Student: Which surface does this antibody Fv cover on its target, a YlmC/YmxH family sporulation protein from Bacilli?

Target: MVTLSELQTKEVIIISDGKRVGHISDLEIDPIRGRITALIVYLREKNGLFGKADELIIYWDQIVTIGIDVILVRDANGQRLLID

Starting design: VH: EVQLVQSGAEVKKPGASVKVSCKASGYTFTDYSMHWVRQAPGQGLEWIGGIGPDLGKAYYRRKFQGRVTMTADTSTSTVYMELSSLRSEDTAVYYCARLAVTSKTYLFYLDYWGQGTLVTVSS VL: DVQVTQSPSSLSASVGDRVTITCRSSQSLENEDGYSSLSWYLHKPGKAPQLLIYDVSNRASGVPDRFSGSGSGTDFTLTISSLQPEDFATYYCLQSLFDPYTFGQGTKVEIK

Folding the sequences together gives this model.
Amino acid sequence: MVTLSELQTKEVIIISDGKRVGHISDLEIDPIRGRITALIVYLREKNGLFGKADELIIYWDQIVTIGIDVILVRDANGQRLLID
Amino acid sequence: EVQLVQSGAEVKKPGASVKVSCKASGYTFTDYSMHWVRQAPGQGLEWIGGIGPDLGKAYYRRKFQGRVTMTADTSTSTVYMELSSLRSEDTAVYYCARLAVTSKTYLFYLDYWGQGTLVTVSS
Amino acid sequence: DVQVTQSPSSLSASVGDRVTITCRSSQSLENEDGYSSLSWYLHKPGKAPQLLIYDVSNRASGVPDRFSGSGSGTDFTLTISSLQPEDFATYYCLQSLFDPYTFGQGTKVEIK
């Protein structure tokens, strides 16, 4: 069992290049099925002046493991954020 | 004490499949991904892929995609690697190894290894 | 794939010698914070590989202080300050930043 506050303590890391995404900010929930469908990372203080996205959505099937200190994820097809 | 204990040696014919097990003890099984590395005779080490045992999600090196399947059984703290369509070049010692992460830097390394399982593919 | 090349491929040494093994990556192994994802392993025939050094320079638990690691970016070194009988083995570096994770080809350290 893991709580949201416990999940929020973990660093999200993309397996393909070791990039650190940050910590989850929110959850996407399907209320009809009672399932968490995604983890959401809100990027810090962004505006869309140059078209940069201000959130990253990590769908449940991208998650490889939820460890003590990290959440390991694969890249998502069709959901890409520029992280600088 | 962390221990990774693998199943015994296997002899297979070309075209067959092999399933190697790796039983973990001494830590919370679901907190770490488990990886597989092989060494063919006279060759170096080659990473195959890994699995997150908590969610059962696996991640394979491209050359093995389509021939390898990794699964986990949390009730027995055991990971399995199955390699199909075996060829003679698949003859190797196969190791499971736990992927660790360094706190605060979030860098990865393989900290504990199983004893190895020899798989021999011969006609 | 990131290529990792070790040098030398083999060497002969005596007990007490200082041994240096290098590992060179085809691209930088530094993450965004400047830390490099490179580890070193010792492997003897018939035995499991054993972690020696993680994160370039950190000795794993129980590893004697004669083993040290250094380097950054693309160039890394494992040093054994005074070779002991149990150190005759094959040594591998591993880059674990980029998929796929790749090992160096190995350096065999043999008794002279």

Tutor: It covers several strands and adjoining loops, where hydrophobic side chains lie among charged ones. Every structure and binding change here is a computational prediction rather than an observation. Numbering is sequential along each chain; binder residues carry VH or VL, and the others are the target's.

Student: VL Asp99 in CDR-L3 rests against Ser16, their backbones hydrogen bonded. What does VL D99E do?

Tutor: Predicted affinity is higher, making this the incumbent. Glutamate keeps both contacts and adds Ile15, probably through its extra reach. Elsewhere, VH Tyr32 meets Ile68.

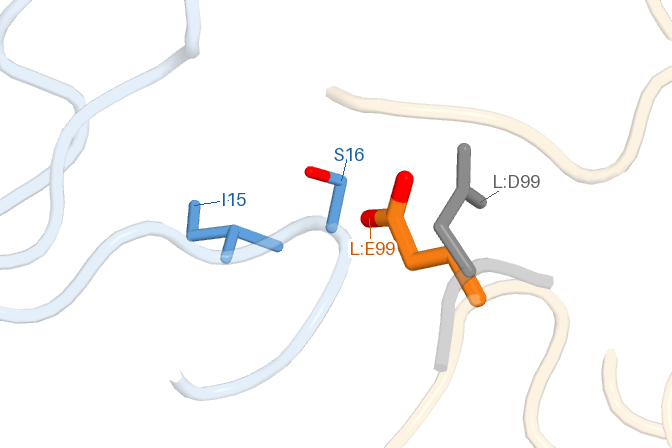
VL D99E beside Ile15 and Ser16, with the old side chain gray, the new one orange and target residues blue. Throughout, dashed lines are the polar contacts of just the one model drawn; the text counts only contacts that most of the models share.

Student: VL Asp33 in CDR-L1 forms a salt bridge with Arg20. How about VL D33E?

Tutor: Predicted affinity is about the same, so the incumbent stays. The bridge survives with added packing, perhaps offset by VL Glu32 losing its hydrogen bond to the Arg20 backbone.

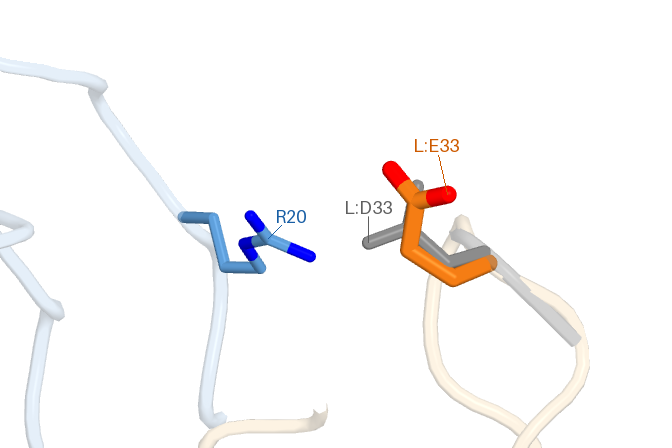
VL D33E beside target Arg20.

Student: VH Tyr106 in CDR-H3 lies against Glu11, Ile13, Arg20 and Val70. And VH Y106W?

Tutor: There is little change in predicted affinity. Tryptophan keeps those neighbors and adds Asp69, while VH Tyr32 leaves Ile68. The larger ring seems to bring no net benefit.

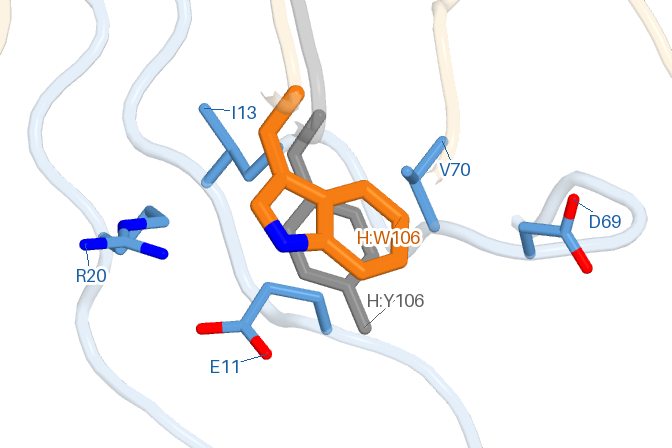
VH Y106W among target Glu11, Ile13, Arg20, Asp69 and Val70.

Student: VH Tyr59 in CDR-H2 contacts Ile15 and Val64. What happens with VH Y59P?

Tutor: Predicted affinity is far lower, and the complex cannot be modelled reliably. Proline restricts the backbone and lacks an amide hydrogen, so it may distort this stretch.

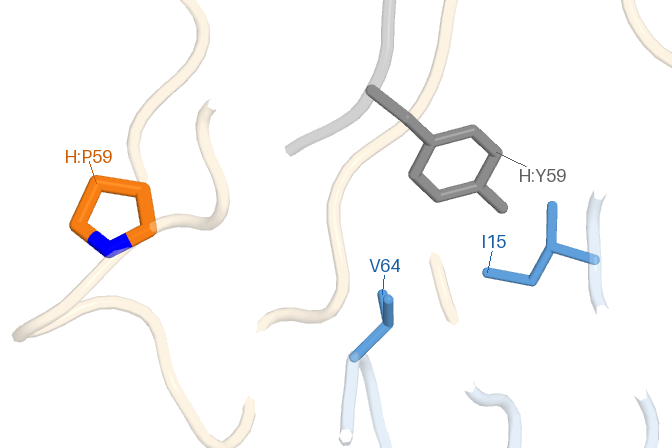
VH Y59P laid onto the incumbent's pose, near target Ile15 and Val64.

Student: And replacing that same tyrosine through VH Y59S?

Tutor: This design is about level with the incumbent in predicted affinity. Serine only grazes Ile15 and Arg74, and VH Tyr32 loses Ile68, but hydrogen bonds link the VH Ala58 backbone to Arg74 and VH Ser103 to Asp69. The ring appears dispensable, which points to backbone geometry as proline's problem.

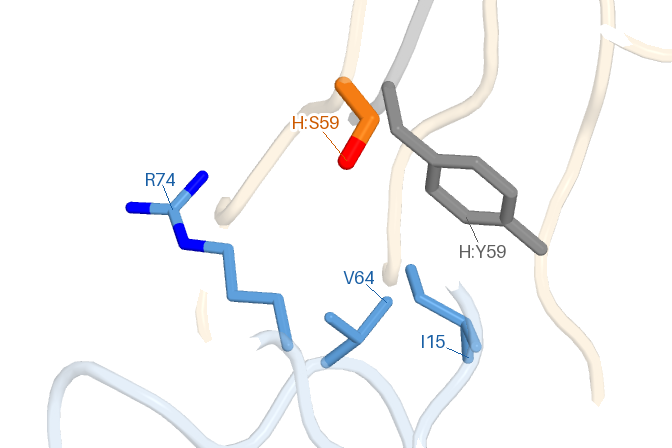
VH Y59S with target Ile15, Val64 and Arg74.

Student: VH Gly52 in CDR-H2 just brushes Val64 and Thr65. What about VH G52W?

Tutor: It gives much lower predicted affinity, with no dependable binding arrangement. There is probably no room for an indole where glycine has only a hydrogen.

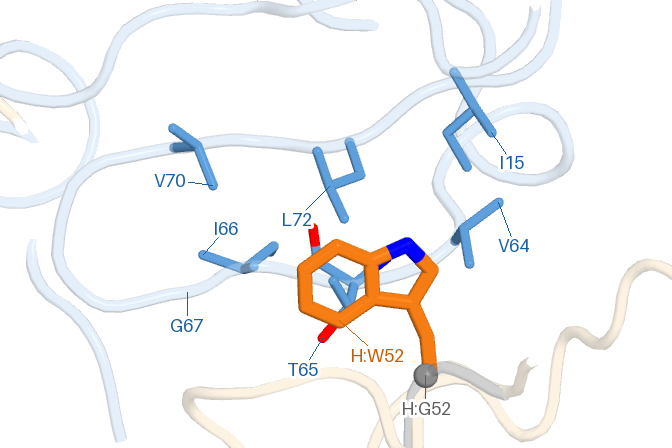
VH G52W overlaid on the incumbent's pose, near target Val64, Thr65, Ile66 and Leu72.

Student: VL Glu99 touches Ile15 and Ser16, with a backbone bond to the latter. How does VL E99N fare?

Tutor: Predicted affinity is sharply lower, and the binder's placement is uncertain. Asparagine resembles the starting aspartate in size and could make the same backbone bond, so lost negative charge is the likelier cause.

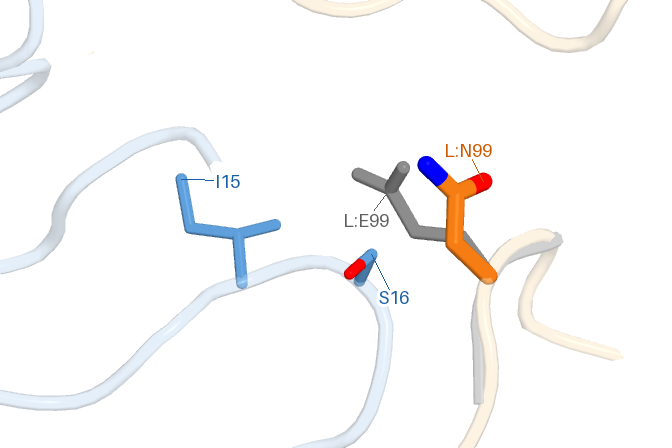
VL E99N laid onto the incumbent's pose, beside target Ile15 and Ser16.

Student: VH Phe108 in CDR-H3 sits on Ile13 and Leu72. What follows from VH F108R?

Tutor: Far lower predicted affinity, without a trustworthy structure. Arginine would put a charge against hydrophobic side chains, presumably shedding water with nothing to compensate.

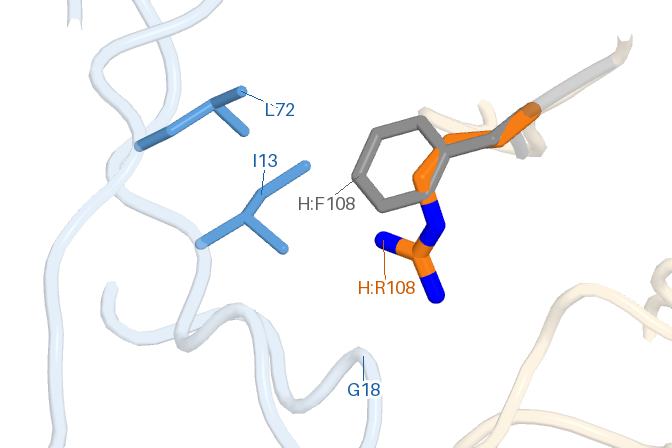
VH F108R overlaid on the incumbent's pose, with target Ile13, Gly18 and Leu72.

Student: Back to VL Asp33 and its bridge to Arg20: what does VL D33R do?

Tutor: Predicted affinity is much lower, and no convincing complex emerges. Two arginines would likely repel each other, which fits with either acid serving here.

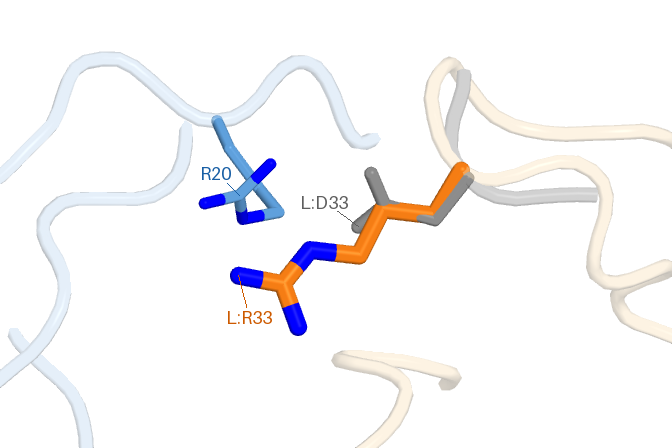
VL D33R near target Arg20.

Student: VH Leu55 in CDR-H2 leans on Ile63. And VH L55D?

Tutor: The mutation leaves predicted affinity far lower and the binding geometry unresolved. Short, charged aspartate is probably a poor substitute for leucine against a hydrocarbon surface.

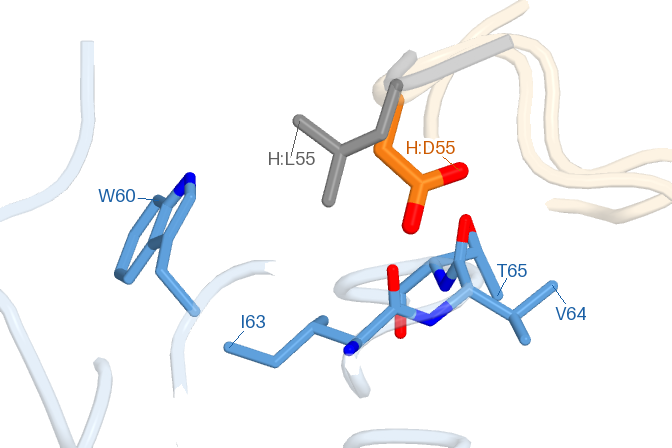
VH L55D laid onto the incumbent's pose, near target Trp60, Ile63, Val64 and Thr65.

Student: VL Leu97 in CDR-L3 contacts Asp17 and shares a backbone hydrogen bond with Gly18. What about VL L97R?

Tutor: With higher predicted affinity, it becomes the incumbent. A hydrogen bond to the Asp17 backbone replaces the old contacts. VH Ser103 bonds to Asp69 and VH Phe108 reaches Ile15, while VH Asp54 loses its bond to the Ile66 backbone. Positive charge may suit the area around Asp17, but no salt bridge appears, and the other shifts could contribute.

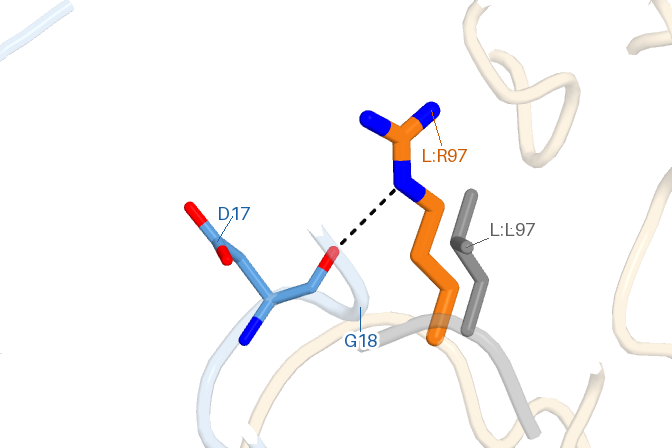
VL L97R beside target Asp17 and Gly18.

Student: Next door, VL Phe98 also lies against Asp17. How does VL F98Y compare?

Tutor: Predicted affinity is essentially unchanged. Tyrosine keeps that contact, and its hydroxyl apparently finds no partner on the target.

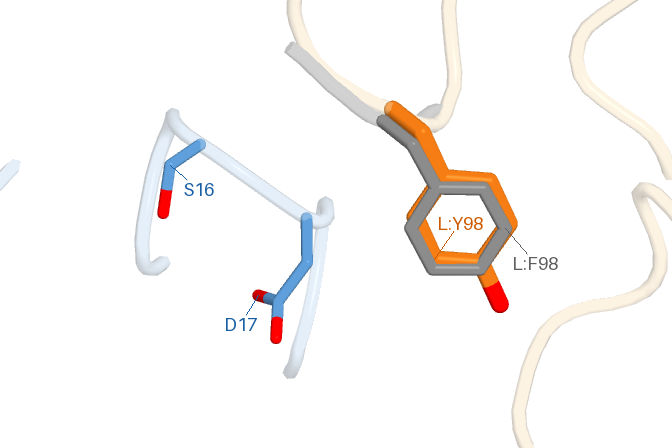
VL F98Y beside target Ser16 and Asp17.

Student: VH Ser33 in CDR-H1 scarcely reaches Thr65. What happens with VH S33L?

Tutor: Predicted affinity is higher, and this design takes over as incumbent. Leucine fits against Val64, Thr65 and Leu72, plausibly covering hydrophobic surface that serine leaves open. VH Asp54 again touches Thr65 and hydrogen bonds to it and the Ile66 backbone. In exchange, VH Val101 eases off Val70, VH Phe108 leaves Ile13, and VH Ser103 loses its bond to Asp69.

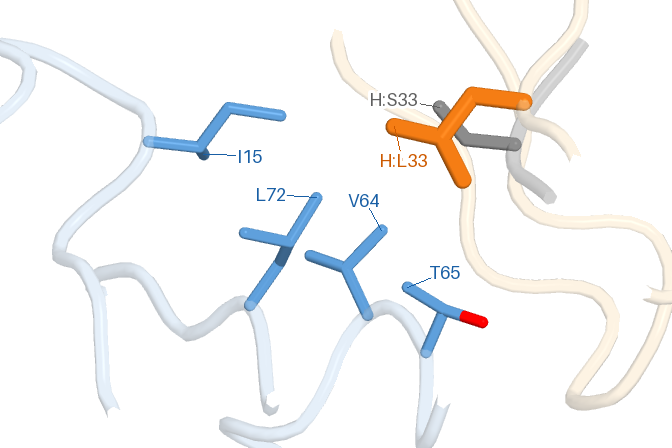
VH S33L among target Ile15, Val64, Thr65 and Leu72.

Student: VH Tyr106 still covers Glu11, Ile13, Arg20 and Val70. And VH Y106L?

Tutor: Predicted affinity holds about steady, so tyrosine stays. Leucine touches the same residues, suggesting that this site does not require an aromatic ring.

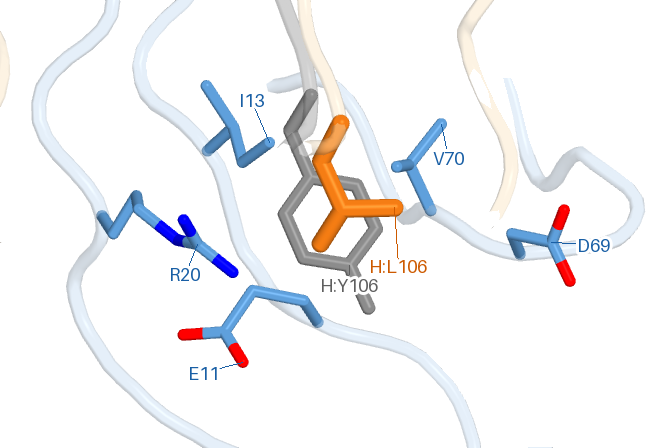
VH Y106L with target Glu11, Ile13, Arg20, Asp69 and Val70.

Student: VH Val101 in CDR-H3 now only skims Val70. What does VH V101W give?

Tutor: Much the same predicted affinity. Tryptophan hydrogen bonds to Asp69 and rests on Val70 and Leu72; the contacts do not explain the lack of gain.

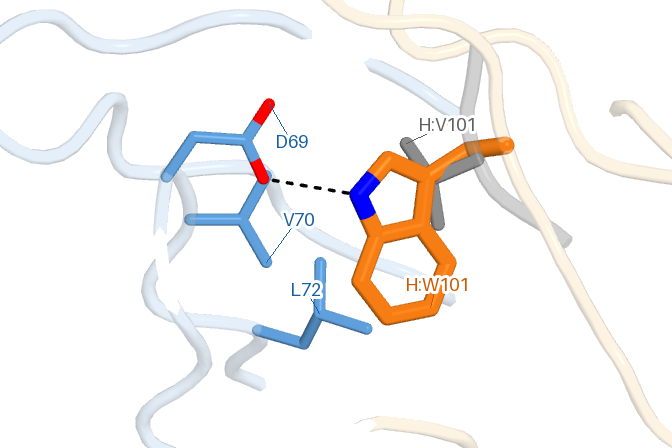
VH V101W near target Asp69, Val70 and Leu72.

Student: VL Tyr101 in CDR-L3 makes glancing contact with Ile15. How about VL Y101G?

Tutor: Predicted affinity is lower. Glycine has no lasting contact with the target, VH Leu33 loses Val64 and VH Phe108 loses Ile15, although VH Ser103 bonds to Asp69. The tyrosine may brace those hydrophobic VH side chains.

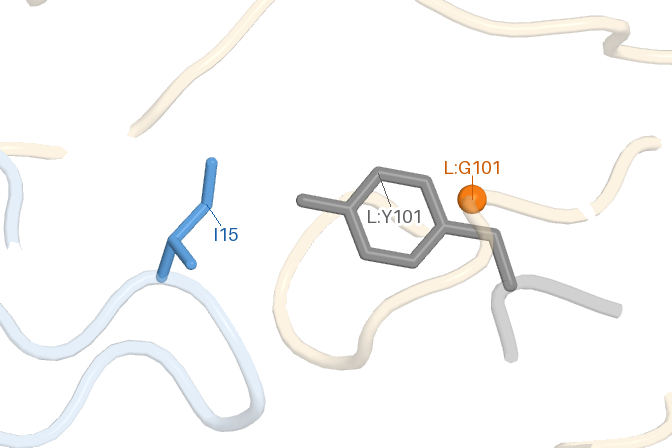
VL Y101G near target Ile15.

Student: What does VH Y106W do in this incumbent, where the tyrosine meets Glu11, Ile13, Arg20 and Val70?

Tutor: Again, predicted affinity hardly moves. Tryptophan adds Asp69, VH Phe108 regains Ile13 and VL Glu32 touches Lys19. Leucine, tyrosine and tryptophan all seem to cover this patch adequately.

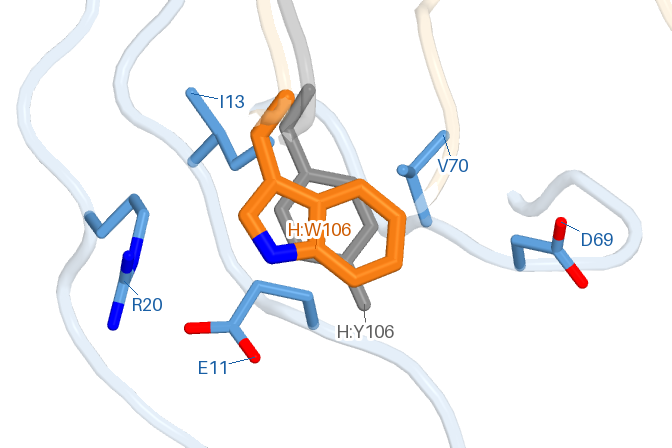
VH Y106W beside target Glu11, Ile13, Arg20, Asp69 and Val70.

Student: VH Lys57 in CDR-H2 hydrogen bonds to the Asp61 backbone and contacts Val64. And VH K57R?

Tutor: Predicted affinity is similar, and the incumbent stands. Arginine bonds to the backbones of Trp60 and Ile63 and lies against Trp60 and Asp61, apparently an even trade.

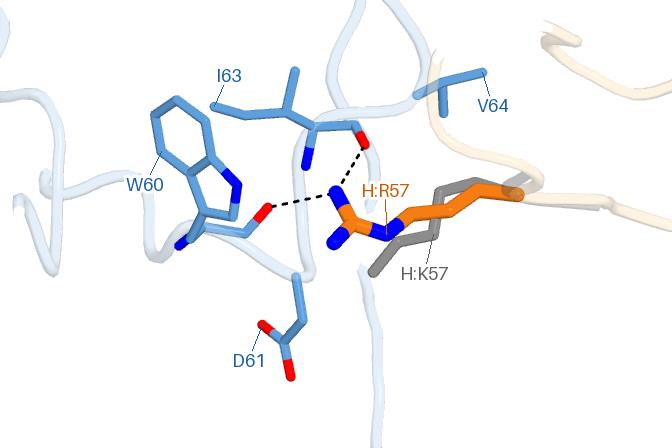
VH K57R with target Trp60, Asp61, Ile63 and Val64.

Student: Which design is best overall?

Tutor: The one carrying VH S33L + VL L97R + VL D99E. Its predicted affinity is far higher than the starting design's, with moderate confidence in the modelled interface.

Final design: VH: EVQLVQSGAEVKKPGASVKVSCKASGYTFTDYLMHWVRQAPGQGLEWIGGIGPDLGKAYYRRKFQGRVTMTADTSTSTVYMELSSLRSEDTAVYYCARLAVTSKTYLFYLDYWGQGTLVTVSS VL: DVQVTQSPSSLSASVGDRVTITCRSSQSLENEDGYSSLSWYLHKPGKAPQLLIYDVSNRASGVPDRFSGSGSGTDFTLTISSLQPEDFATYYCLQSRFEPYTFGQGTKVEIK

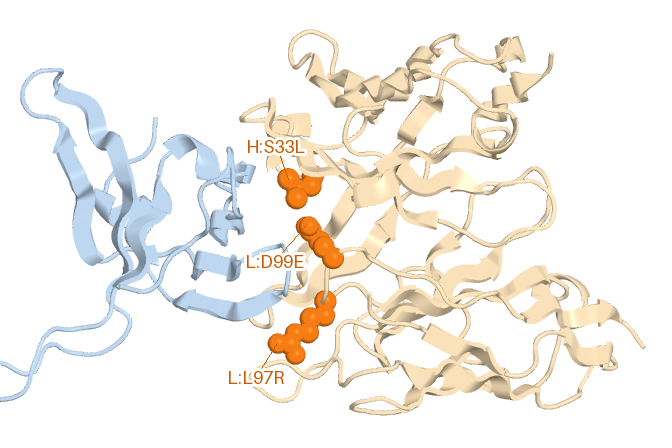
The final complex, target pale blue and binder pale orange, with side chains that differ from the start as orange spheres.

Student: So what does this target want from a binder?

Tutor: The predictions favor hydrophobic side chains on its nonpolar surface: VH Leu33 on Val64 and Leu72, VH Leu55 on Ile63, and VH Phe108 on Ile15 and Leu72, possibly supported by VL Tyr101. Around these, they favor an acid at VL 33 facing Arg20, arginine at VL 97 by the Asp17 backbone, and glutamate at VL 99, which forms a salt bridge with Arg74 in the final model.

VH 106 accepts several sizeable side chains, while extra bulk there or at VH 101 adds contacts without raising predicted affinity. The predictions argue against aspartate at VH 55, arginine at VH 108, reversed charge at VL 33, asparagine at VL 99, tryptophan at VH 52, proline at VH 59 and glycine at VL 101.